Computed effects of sequence edits in a minibinder against an Enterobacteriaceae DUF465 domain-containing protein

The target was a DUF465 domain-containing protein from Enterobacteriaceae, and the sequence used may be one domain of it: MFPEYRVLISRLKKENTRFAALFHEHNILDADIKKREMLAGFSDAETETLKKKKLQIKDALYRILKSYDTEK
The starting binder was a minibinder of 91 residues: HNDDDLDLSDADILDMLQFYNSELRDAIGNPRRFREGRRGIREFLEEVASAGKLSQARALVAALRRSPFSKDRRMILEMFEDMIDEIEAAQ

This is the structural model for those sequences.
Amino acid sequence: MFPEYRVLISRLKKENTRFAALFHEHNILDADIKKREMLAGFSDAETETLKKKKLQIKDALYRILKSYDTEK
Amino acid sequence: HNDDDLDLSDADILDMLQFYNSELRDAIGNPRRFREGRRGIREFLEEVASAGKLSQARALVAALRRSPFSKDRRMILEMFEDMIDEIEAAQ
């Protein structure tokens, strides 16, 4: 899904404050989801909400990456 | 300038390892997507190796493995270690 953007991701993490914040938030949410899945042994409603938020952040990251392709 | 090779900090490497661990975990059950994610992390680790920082990536993967993760996420981290070994051996 993101392999064609590897170099752009690395660059934007350093050069675009919004992209960096979204990338960081994705990783924080993913870590929280990991802990909840380990402890609960099943997914509860709060974990499902976090998963949806993580997917929304990934979509926002993808839209930013695509905007750099389109603006060429 | 060769300084671009030295901009790859431990925090940057850690962020990318965590991102691809998540991507590959999400791609379980989708072989095409899993293969694409696997390719992405290998390309990143090859760039880390070109920057002379492969040992740092290995240490960060080891640190991530000490955290309690599901079996699937741990298997993916083991795959990262295998990739690092392969890249190092090819140099």

The structures were computed, not measured, and so were the outcomes: each effect was obtained by comparing the interface scores that a structure prediction model gave to the designs. Whether any of these designs binds in reality is unknown.

The site on the target was largely helical and rich in positive charge. Arg6, Lys13, Lys14, Lys34, Lys54 and Lys58 supplied the charge, Phe23, Ile9, Met38 and Leu61 offered nonpolar surface, and Asp30 and Glu37 were the acidic exceptions. The loop residues Met1, Phe2 and Pro3 formed one edge. The starting binder met this surface mainly with its first helix. There, Asp12 and Asp15 formed salt bridges with target Lys13, Glu23 with Lys58, and Asp26 with Lys54 and Lys58, while Phe19 lay against Phe2, Phe23 and His26. In the second helix, Glu47 formed a salt bridge with Arg6. Phe69, in a loop, packed against Lys34, and Arg73, in the fourth helix, formed a salt bridge with Asp30.

The first trial combined two edits, His1→Ser/Arg73→Val. Predicted call: no difference. The best design so far was therefore still the starting one. Residue 1, in the binder's leading loop, had no steady contact with the target before or after. Arg73 had paired with target Asp30 and packed on Lys34, with Lys54 close by; Val73 kept only the packing on Lys34. Arginine's positive charge also sat near target lysines, so losing it may have cost little overall. Asn21 of the binder gained a hydrogen bond to Lys34.

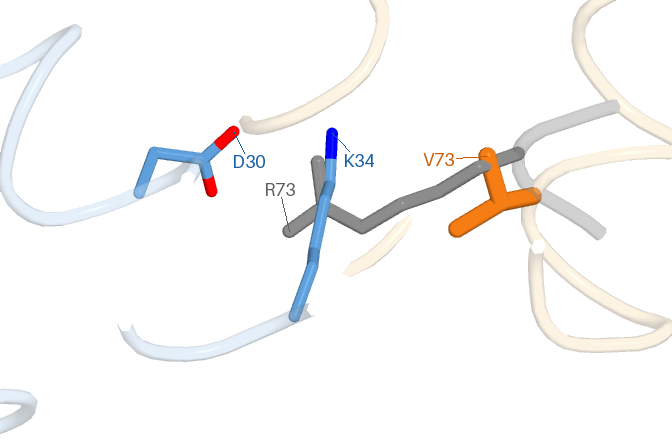
Close-up of Arg73→Val, with the old side chain in gray, the new one in orange, and target residues Asp30 and Lys34 in blue. Here and below, any dashes link polar atoms that lie close in one sampled model; some don't hold up in repeat predictions, and the text doesn't count them.

The second trial paired Ser22→Asn with Ser70→Thr. In the Ser22→Asn/Ser70→Thr variant, the predicted interaction with the target was weakened, and by a large margin, so the edits were dropped. Ser22, in the first helix, had hydrogen-bonded to target Asp30 and Lys54 and packed on Asp30. Ser70, in a loop, made only slight contact with Met38. The model did not place the variant reliably, so its new contacts cannot be read. Asparagine is polar like serine but larger, and the extra size may have suited the space at position 22 poorly; the pairing leaves this unproven.

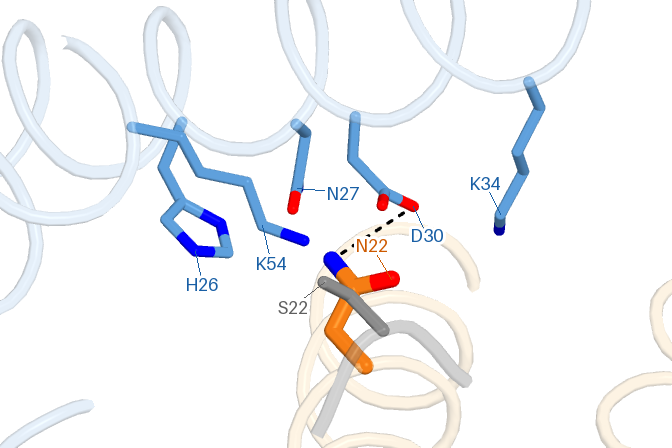
Close-up of Ser22→Asn, with target residues His26, Asn27, Asp30, Lys34 and Lys54.

The third trial made three edits, Asp15→Glu/Asn21→His/Glu47→Asp. Computed for this variant: tighter binding to the target. It became the best design so far. Glu15 kept the salt bridge with target Lys13, the packing on Phe23 and the hydrogen bond from its backbone to Asn27, though it no longer packed on Lys13. His21, like Asn21 before it, had no steady contact. Asp47 kept the salt bridge with Arg6 and also packed on it. Elsewhere, Glu23 came to pack on Met1, while Phe44 lost its packing on Arg6. Both acid swaps preserved negative charge opposite positive residues, which is consistent with the result, but the trial does not show which edit produced the gain.

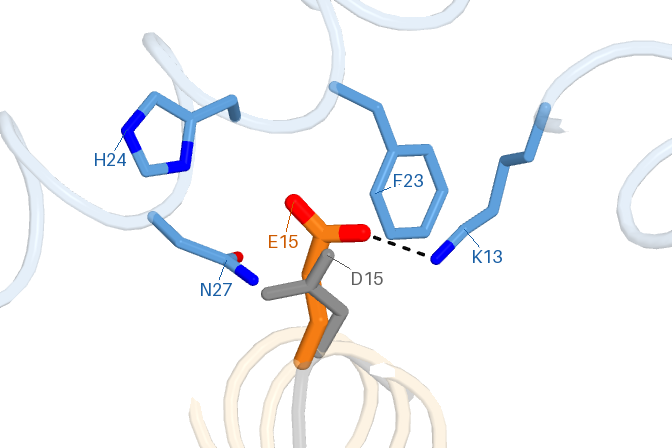
Close-up of Asp15→Glu, with target residues Lys13, Phe23, His24 and Asn27.

The fourth trial placed tryptophan at two positions in the leading loop, Asp4→Trp/Leu6→Trp. Asp4→Trp/Leu6→Trp against the target: predicted to be strongly unfavorable. The edits were not kept. Asp4 had made no steady contact, and Leu6 had only brushed Ser10 and Lys14 of the target. No trustworthy placement was obtained for either tryptophan. Two large aromatic side chains may have been hard to fit into this loop, but the old contacts, being so slight, do not explain the size of the loss.

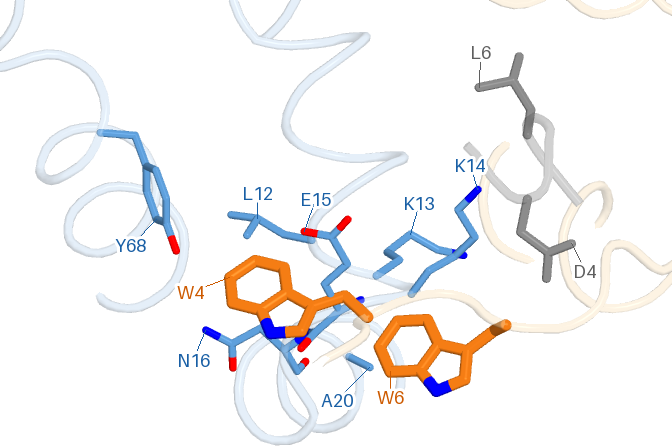
Close-up of Leu6→Trp and Asp4→Trp, the variant laid onto the earlier design's pose, with target residues Leu12, Lys13, Lys14, Glu15, Asn16, Ala20 and Tyr68.

The fifth trial joined Leu6→Phe, Phe19→Met and Asp47→Glu. Flagging Leu6→Phe/Phe19→Met/Asp47→Glu: probably looser than the best design so far, with a large predicted drop. The edits were discarded. Phe19, in the first helix, had packed on target Phe2, Phe23 and His26, with a hydrogen bond from its backbone to Asn27. Asp47 had paired with and packed on Arg6, and Leu6 had made slight contact with Ser10 and Lys14. The variant's own contacts could not be established. Methionine is nonpolar but not aromatic, so it may be a poor substitute for Phe19 among aromatic neighbors, although the other two edits could have contributed.

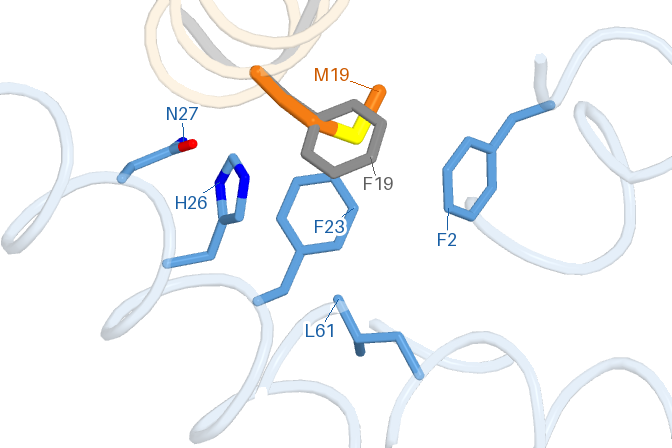
Close-up of Phe19→Met, the variant laid onto the earlier design's pose, with target residues Phe2, Phe23, His26, Asn27 and Leu61.

The sixth trial tested Asp4→Pro/Val48→Ala/Arg73→Val. The predicted binding outcome, with the best design so far as the point of comparison, was a wash, and that design stood. Neither residue 4, in the leading loop, nor residue 48, in the second helix, had a steady target contact before or after. At position 73, valine again gave up the salt bridge with Asp30 and kept the packing on Lys34. His21 gained a hydrogen bond to Lys34 and packed on it, while Met16 lost its packing on Lys13 and Phe19 its backbone hydrogen bond to Asn27. These gains and losses may have roughly offset one another.

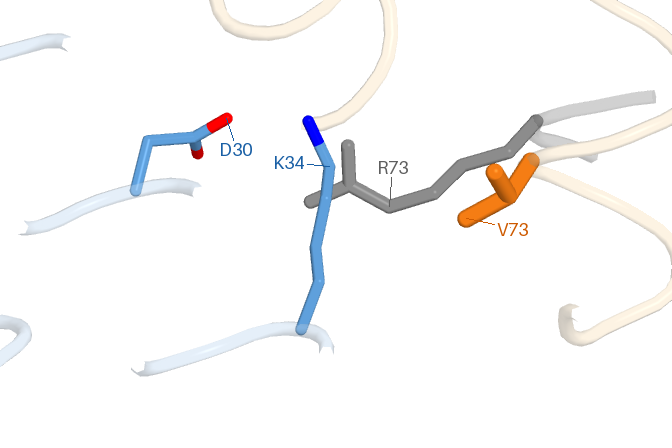
Close-up of Arg73→Val in the variant that also carried Asp4→Pro and Val48→Ala, with target residues Asp30 and Lys34.

The seventh trial combined Gly37→Asn with Arg73→Val. Predicted call: better, by a large margin. Both edits were carried forward in the new best design so far. Gly37, in the second helix, had barely reached target Met1; Asn37 packed on Pro3. Val73 behaved as before, keeping Lys34 and losing the salt bridge with Asp30. His21 gained a hydrogen bond to Lys34 and Arg25 packed on the same lysine, whereas Phe19 lost its backbone hydrogen bond to Asn27 and Glu23 its packing on Met1. Since Arg73→Val had made no clear difference in two other combinations, Asn37, which supplies a side chain where glycine has none, probably accounts for much of the gain. It was not tested alone.

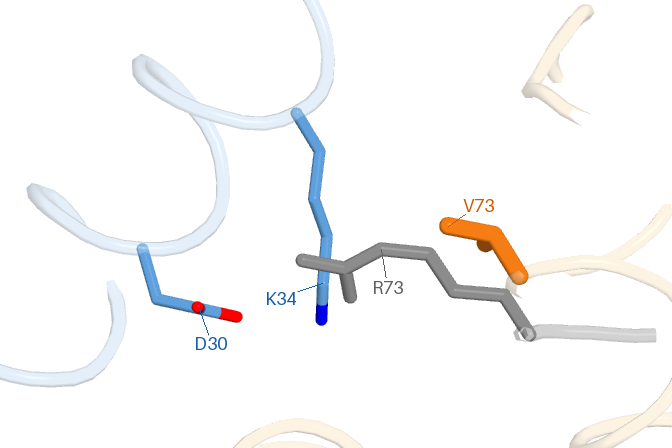
Close-up of Arg73→Val in the variant that also carried Gly37→Asn, with target residues Asp30 and Lys34.

The eighth trial made the edits Phe19→Ala/Phe69→Met. In this variant, the interaction with the target was weakened, with a large predicted loss, and the edits were abandoned. Phe19 had packed on target Phe2, Phe23 and His26, and Phe69, in a loop, on Lys34. The model gave no dependable view of the replacements. Alanine is far smaller than phenylalanine and would be expected to leave much of that aromatic packing unfilled, but the share due to Met69 is unknown.

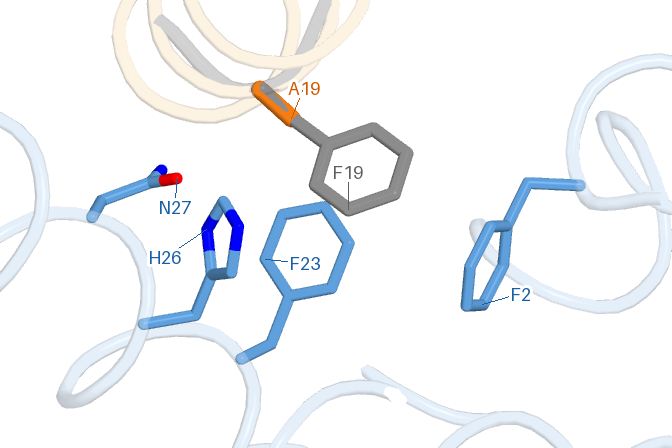
Close-up of Phe19→Ala, the variant laid onto the earlier design's pose, with target residues Phe2, Phe23, His26 and Asn27.

The ninth trial joined Gln18→Leu, Glu43→Met and Phe69→Ser. Computed for Gln18→Leu/Glu43→Met/Phe69→Ser: weaker binding to the target. None was retained. Gln18, in the first helix, had packed on target Asn27, and Leu18 touched it only lightly. Glu43, in the second helix, had packed on Arg6 and paired with it; Met43 kept the packing but lost the salt bridge. Ser69 lost the steady contact that Phe69 had made with Lys34. Asp12 gained packing on Lys13 and Phe19 on Leu61, while Arg25 exchanged its salt bridge with Glu37 for one with Asp30; Glu15 lost packing on Lys13 and His21 its hydrogen bond to Lys34. The missing charge at position 43 is one plausible cause among several.

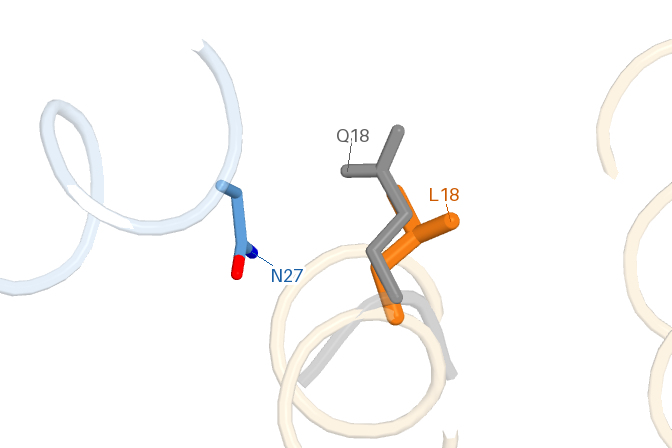
Close-up of Gln18→Leu in the variant that also carried Glu43→Met and Phe69→Ser, with target residue Asn27.

The tenth trial tested Tyr20→Gln/Ser22→Asn/Phe69→Leu. These edits against the target: unfavorable, and strongly so by prediction. They were set aside. Tyr20, in the first helix, had made only marginal contact with target Pro3 and Arg6. Ser22 had hydrogen-bonded to Asp30 and Lys54, and Phe69 had packed on Lys34. No new contacts could be assigned with confidence. Ser22→Asn had now appeared in two large losses with different partners, which strengthens the suspicion that the larger side chain is unwelcome there without isolating it.

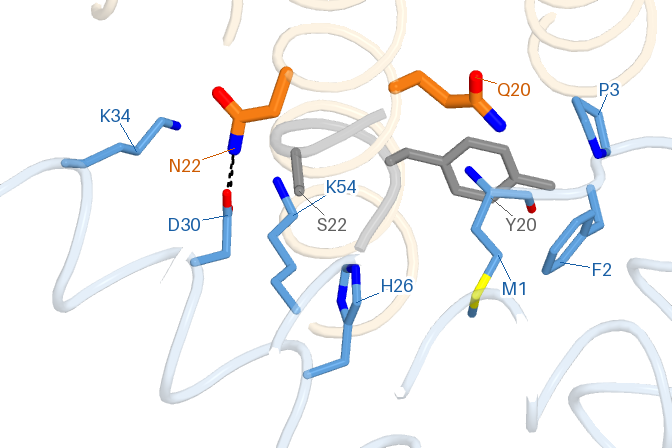
Close-up of Ser22→Asn and Tyr20→Gln, with target residues Met1, Phe2, Pro3, His26, Asp30, Lys34 and Lys54.

The eleventh trial introduced three aromatic residues, Asp12→Tyr/Glu23→Trp/Phe44→Trp. Flagging this variant: probably looser than the best design so far, again by a wide predicted margin. The edits were rejected. Asp12 had formed a salt bridge with target Lys13, and Glu23 one with Lys58 while packing on Phe2. Phe44, in the second helix, had only grazed Arg6. How the new residues sat remained unresolved. Replacing two acids with uncharged side chains would remove their pairing with lysines, a likely contributor to the loss.

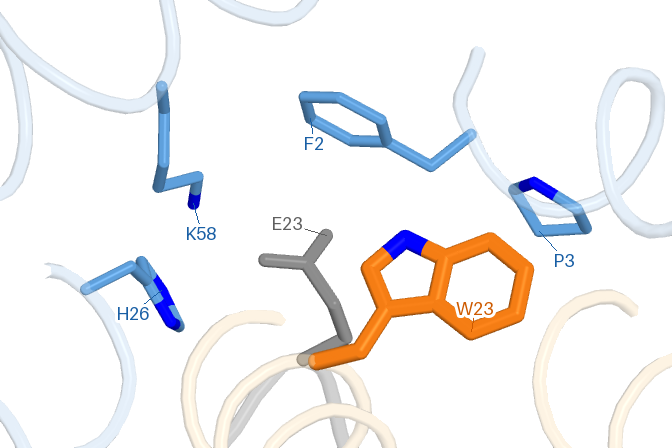
Close-up of Glu23→Trp, the variant laid onto the earlier design's pose, with target residues Phe2, Pro3, His26 and Lys58.

The twelfth trial made the edits Gln18→Leu/Asn37→Gly/Glu43→Met. The predicted binding outcome, with the best design so far as the point of comparison, was a loss, and nothing was carried forward. Leu18 touched target Asn27 and Asp30 lightly, where Gln18 had packed on Asn27. Gly37 had no steady contact, so the packing of Asn37 on Pro3 disappeared. Met43 again packed on Arg6 without the salt bridge. Losing the side chain at 37 and the charge at 43 may both have mattered, and the trial cannot divide the effect between them.

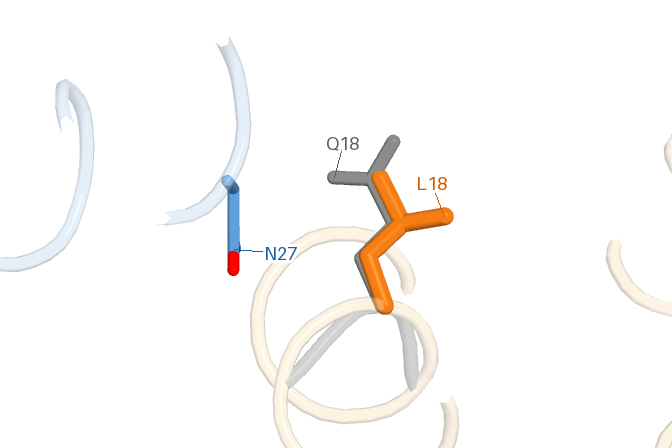
Close-up of Gln18→Leu in the variant that also carried Asn37→Gly and Glu43→Met, with target residue Asn27.

The thirteenth trial paired Asp26→Tyr with Glu36→Lys. Predicted call: worse, by a large margin. The best design so far was unchanged. Asp26, in the first helix, had formed salt bridges with target Lys54 and Lys58. Glu36, in the second, had made slight contact with Met1 and Pro3. The variant's arrangement at the interface was too uncertain to interpret. Tyrosine lacks the negative charge that had faced two lysines, which probably hurt, though the charge reversal at position 36 was not tested separately.

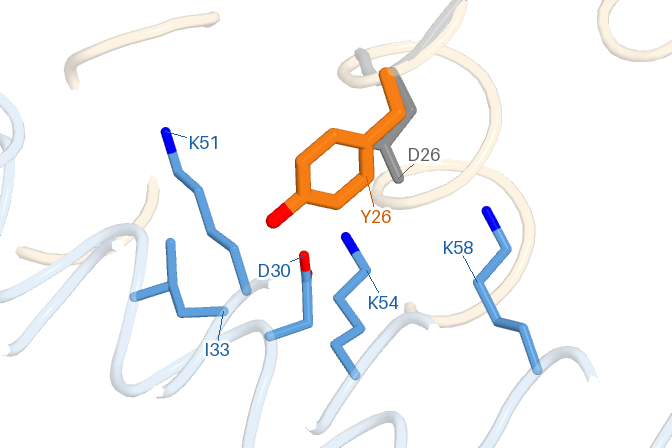
Close-up of Asp26→Tyr, the variant laid onto the earlier design's pose, with target residues Asp30, Ile33, Lys51, Lys54 and Lys58.

The fourteenth trial combined Gln18→Leu with Ser70→Thr. In the Gln18→Leu/Ser70→Thr variant, the predicted interaction with the target was strengthened, and both edits entered the best design so far. Leu18 exchanged packing on target Asn27 for light contact with Asn27, Asp30 and Lys34. Thr70 packed on Met38, which Ser70 had barely reached. Threonine's additional methyl group suits a nonpolar neighbor such as methionine and may have helped, but the two edits were not separated.

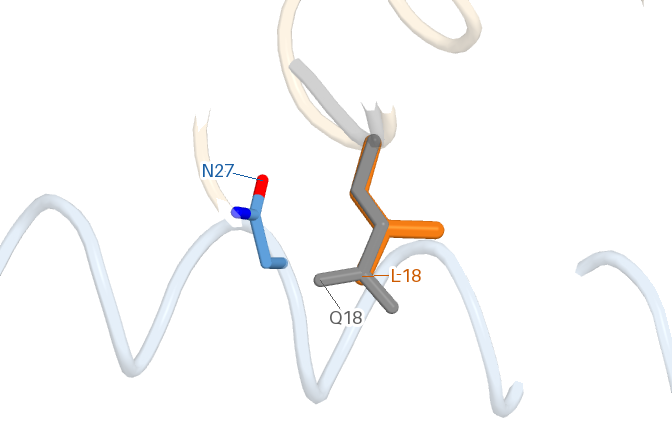
Close-up of Gln18→Leu in the variant that also carried Ser70→Thr, with target residue Asn27.

The fifteenth trial tested Glu43→Met/Arg66→Ala. Computed for this variant: weaker binding to the target. The edits were not adopted. Met43 kept its packing on target Arg6 but lost the salt bridge. Residue 66, in the third helix, had no steady target contact before or after. The lost negative charge opposite Arg6 is therefore the likelier cause, although an indirect effect from position 66 cannot be excluded.

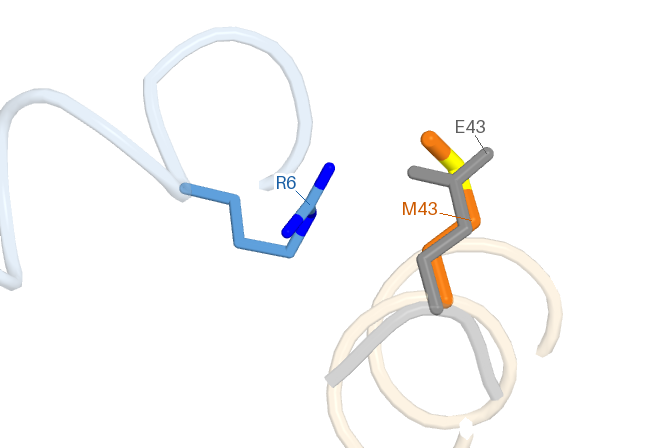
Close-up of Glu43→Met, with target residue Arg6.

The sixteenth trial shortened two acids, Glu15→Asp/Glu23→Asp. Glu15→Asp/Glu23→Asp against the target: no effect, by prediction. The existing design was kept. Asp15 retained the salt bridge and packing with target Lys13 and the backbone hydrogen bond to Asn27, but lost its packing on Phe23. Asp23 kept the salt bridge with Lys58 and lost its packing on Phe2. Phe19 gained packing on Leu61, Glu43 lost its packing on Arg6, and Thr70 moved from Met38 to Glu37. Preserving both negative charges may explain why so little changed.

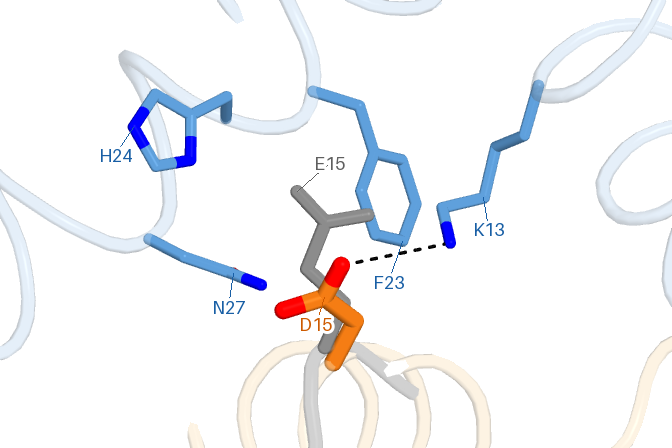
Close-up of Glu15→Asp, with target residues Lys13, Phe23, His24 and Asn27.

The best design overall was the Gln18→Leu/Ser70→Thr variant from the fourteenth trial, which also carried Asp15→Glu, Asn21→His, Gly37→Asn, Glu47→Asp and Arg73→Val. It was predicted to bind far better than the starting design: HNDDDLDLSDADILEMLLFYHSELRDAIGNPRRFRENRRGIREFLEDVASAGKLSQARALVAALRRSPFTKDVRMILEMFEDMIDEIEAAQ

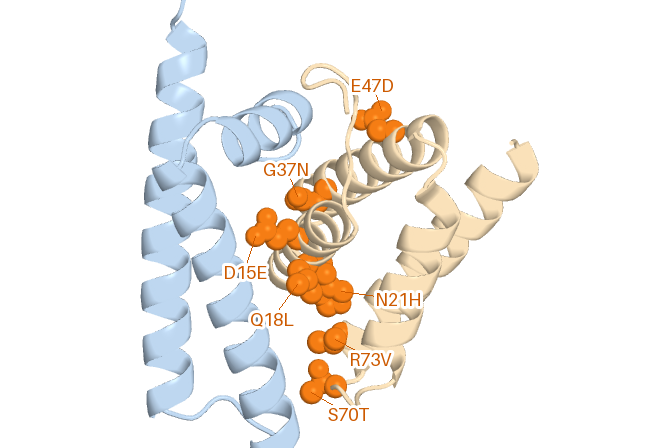
The whole final complex, with the target in pale blue, the binder in pale orange, and the side chains that differ from the start as orange spheres.

The predictions favor a binder that sets acidic side chains against this target's positive surface. Positions 12, 15, 23 and 26 of the first helix face Lys13, Lys54 and Lys58, and positions 43 and 47 of the second face Arg6. Aspartate and glutamate were about equally good at 15 and 23 when exchanged together. Glu43 is best kept, since every variant with methionine there was predicted to be worse. Uncharged replacements at 12, 23 and 26 occurred only in large predicted losses, always alongside other edits.

Position 19 appears to need phenylalanine against Phe2, Phe23 and His26, as methionine and alanine both featured in large losses. Phe69 is also best retained: methionine, serine and leucine each accompanied a loss, though never alone. Position 22 seems to want the small, polar serine. Asparagine at 37, reaching Pro3, and threonine at 70, reaching Met38, are favored with less certainty, because each improved the design only with a partner. Leucine at 18 had mixed results that followed its companions. At 73, valine's packing on Lys34 appears sufficient, and the arginine's salt bridge with Asp30 dispensable. What the predictions advise against is removing acids that face lysine or arginine, trimming Phe19, enlarging Ser22, and placing bulky aromatics at position 6 in the leading loop.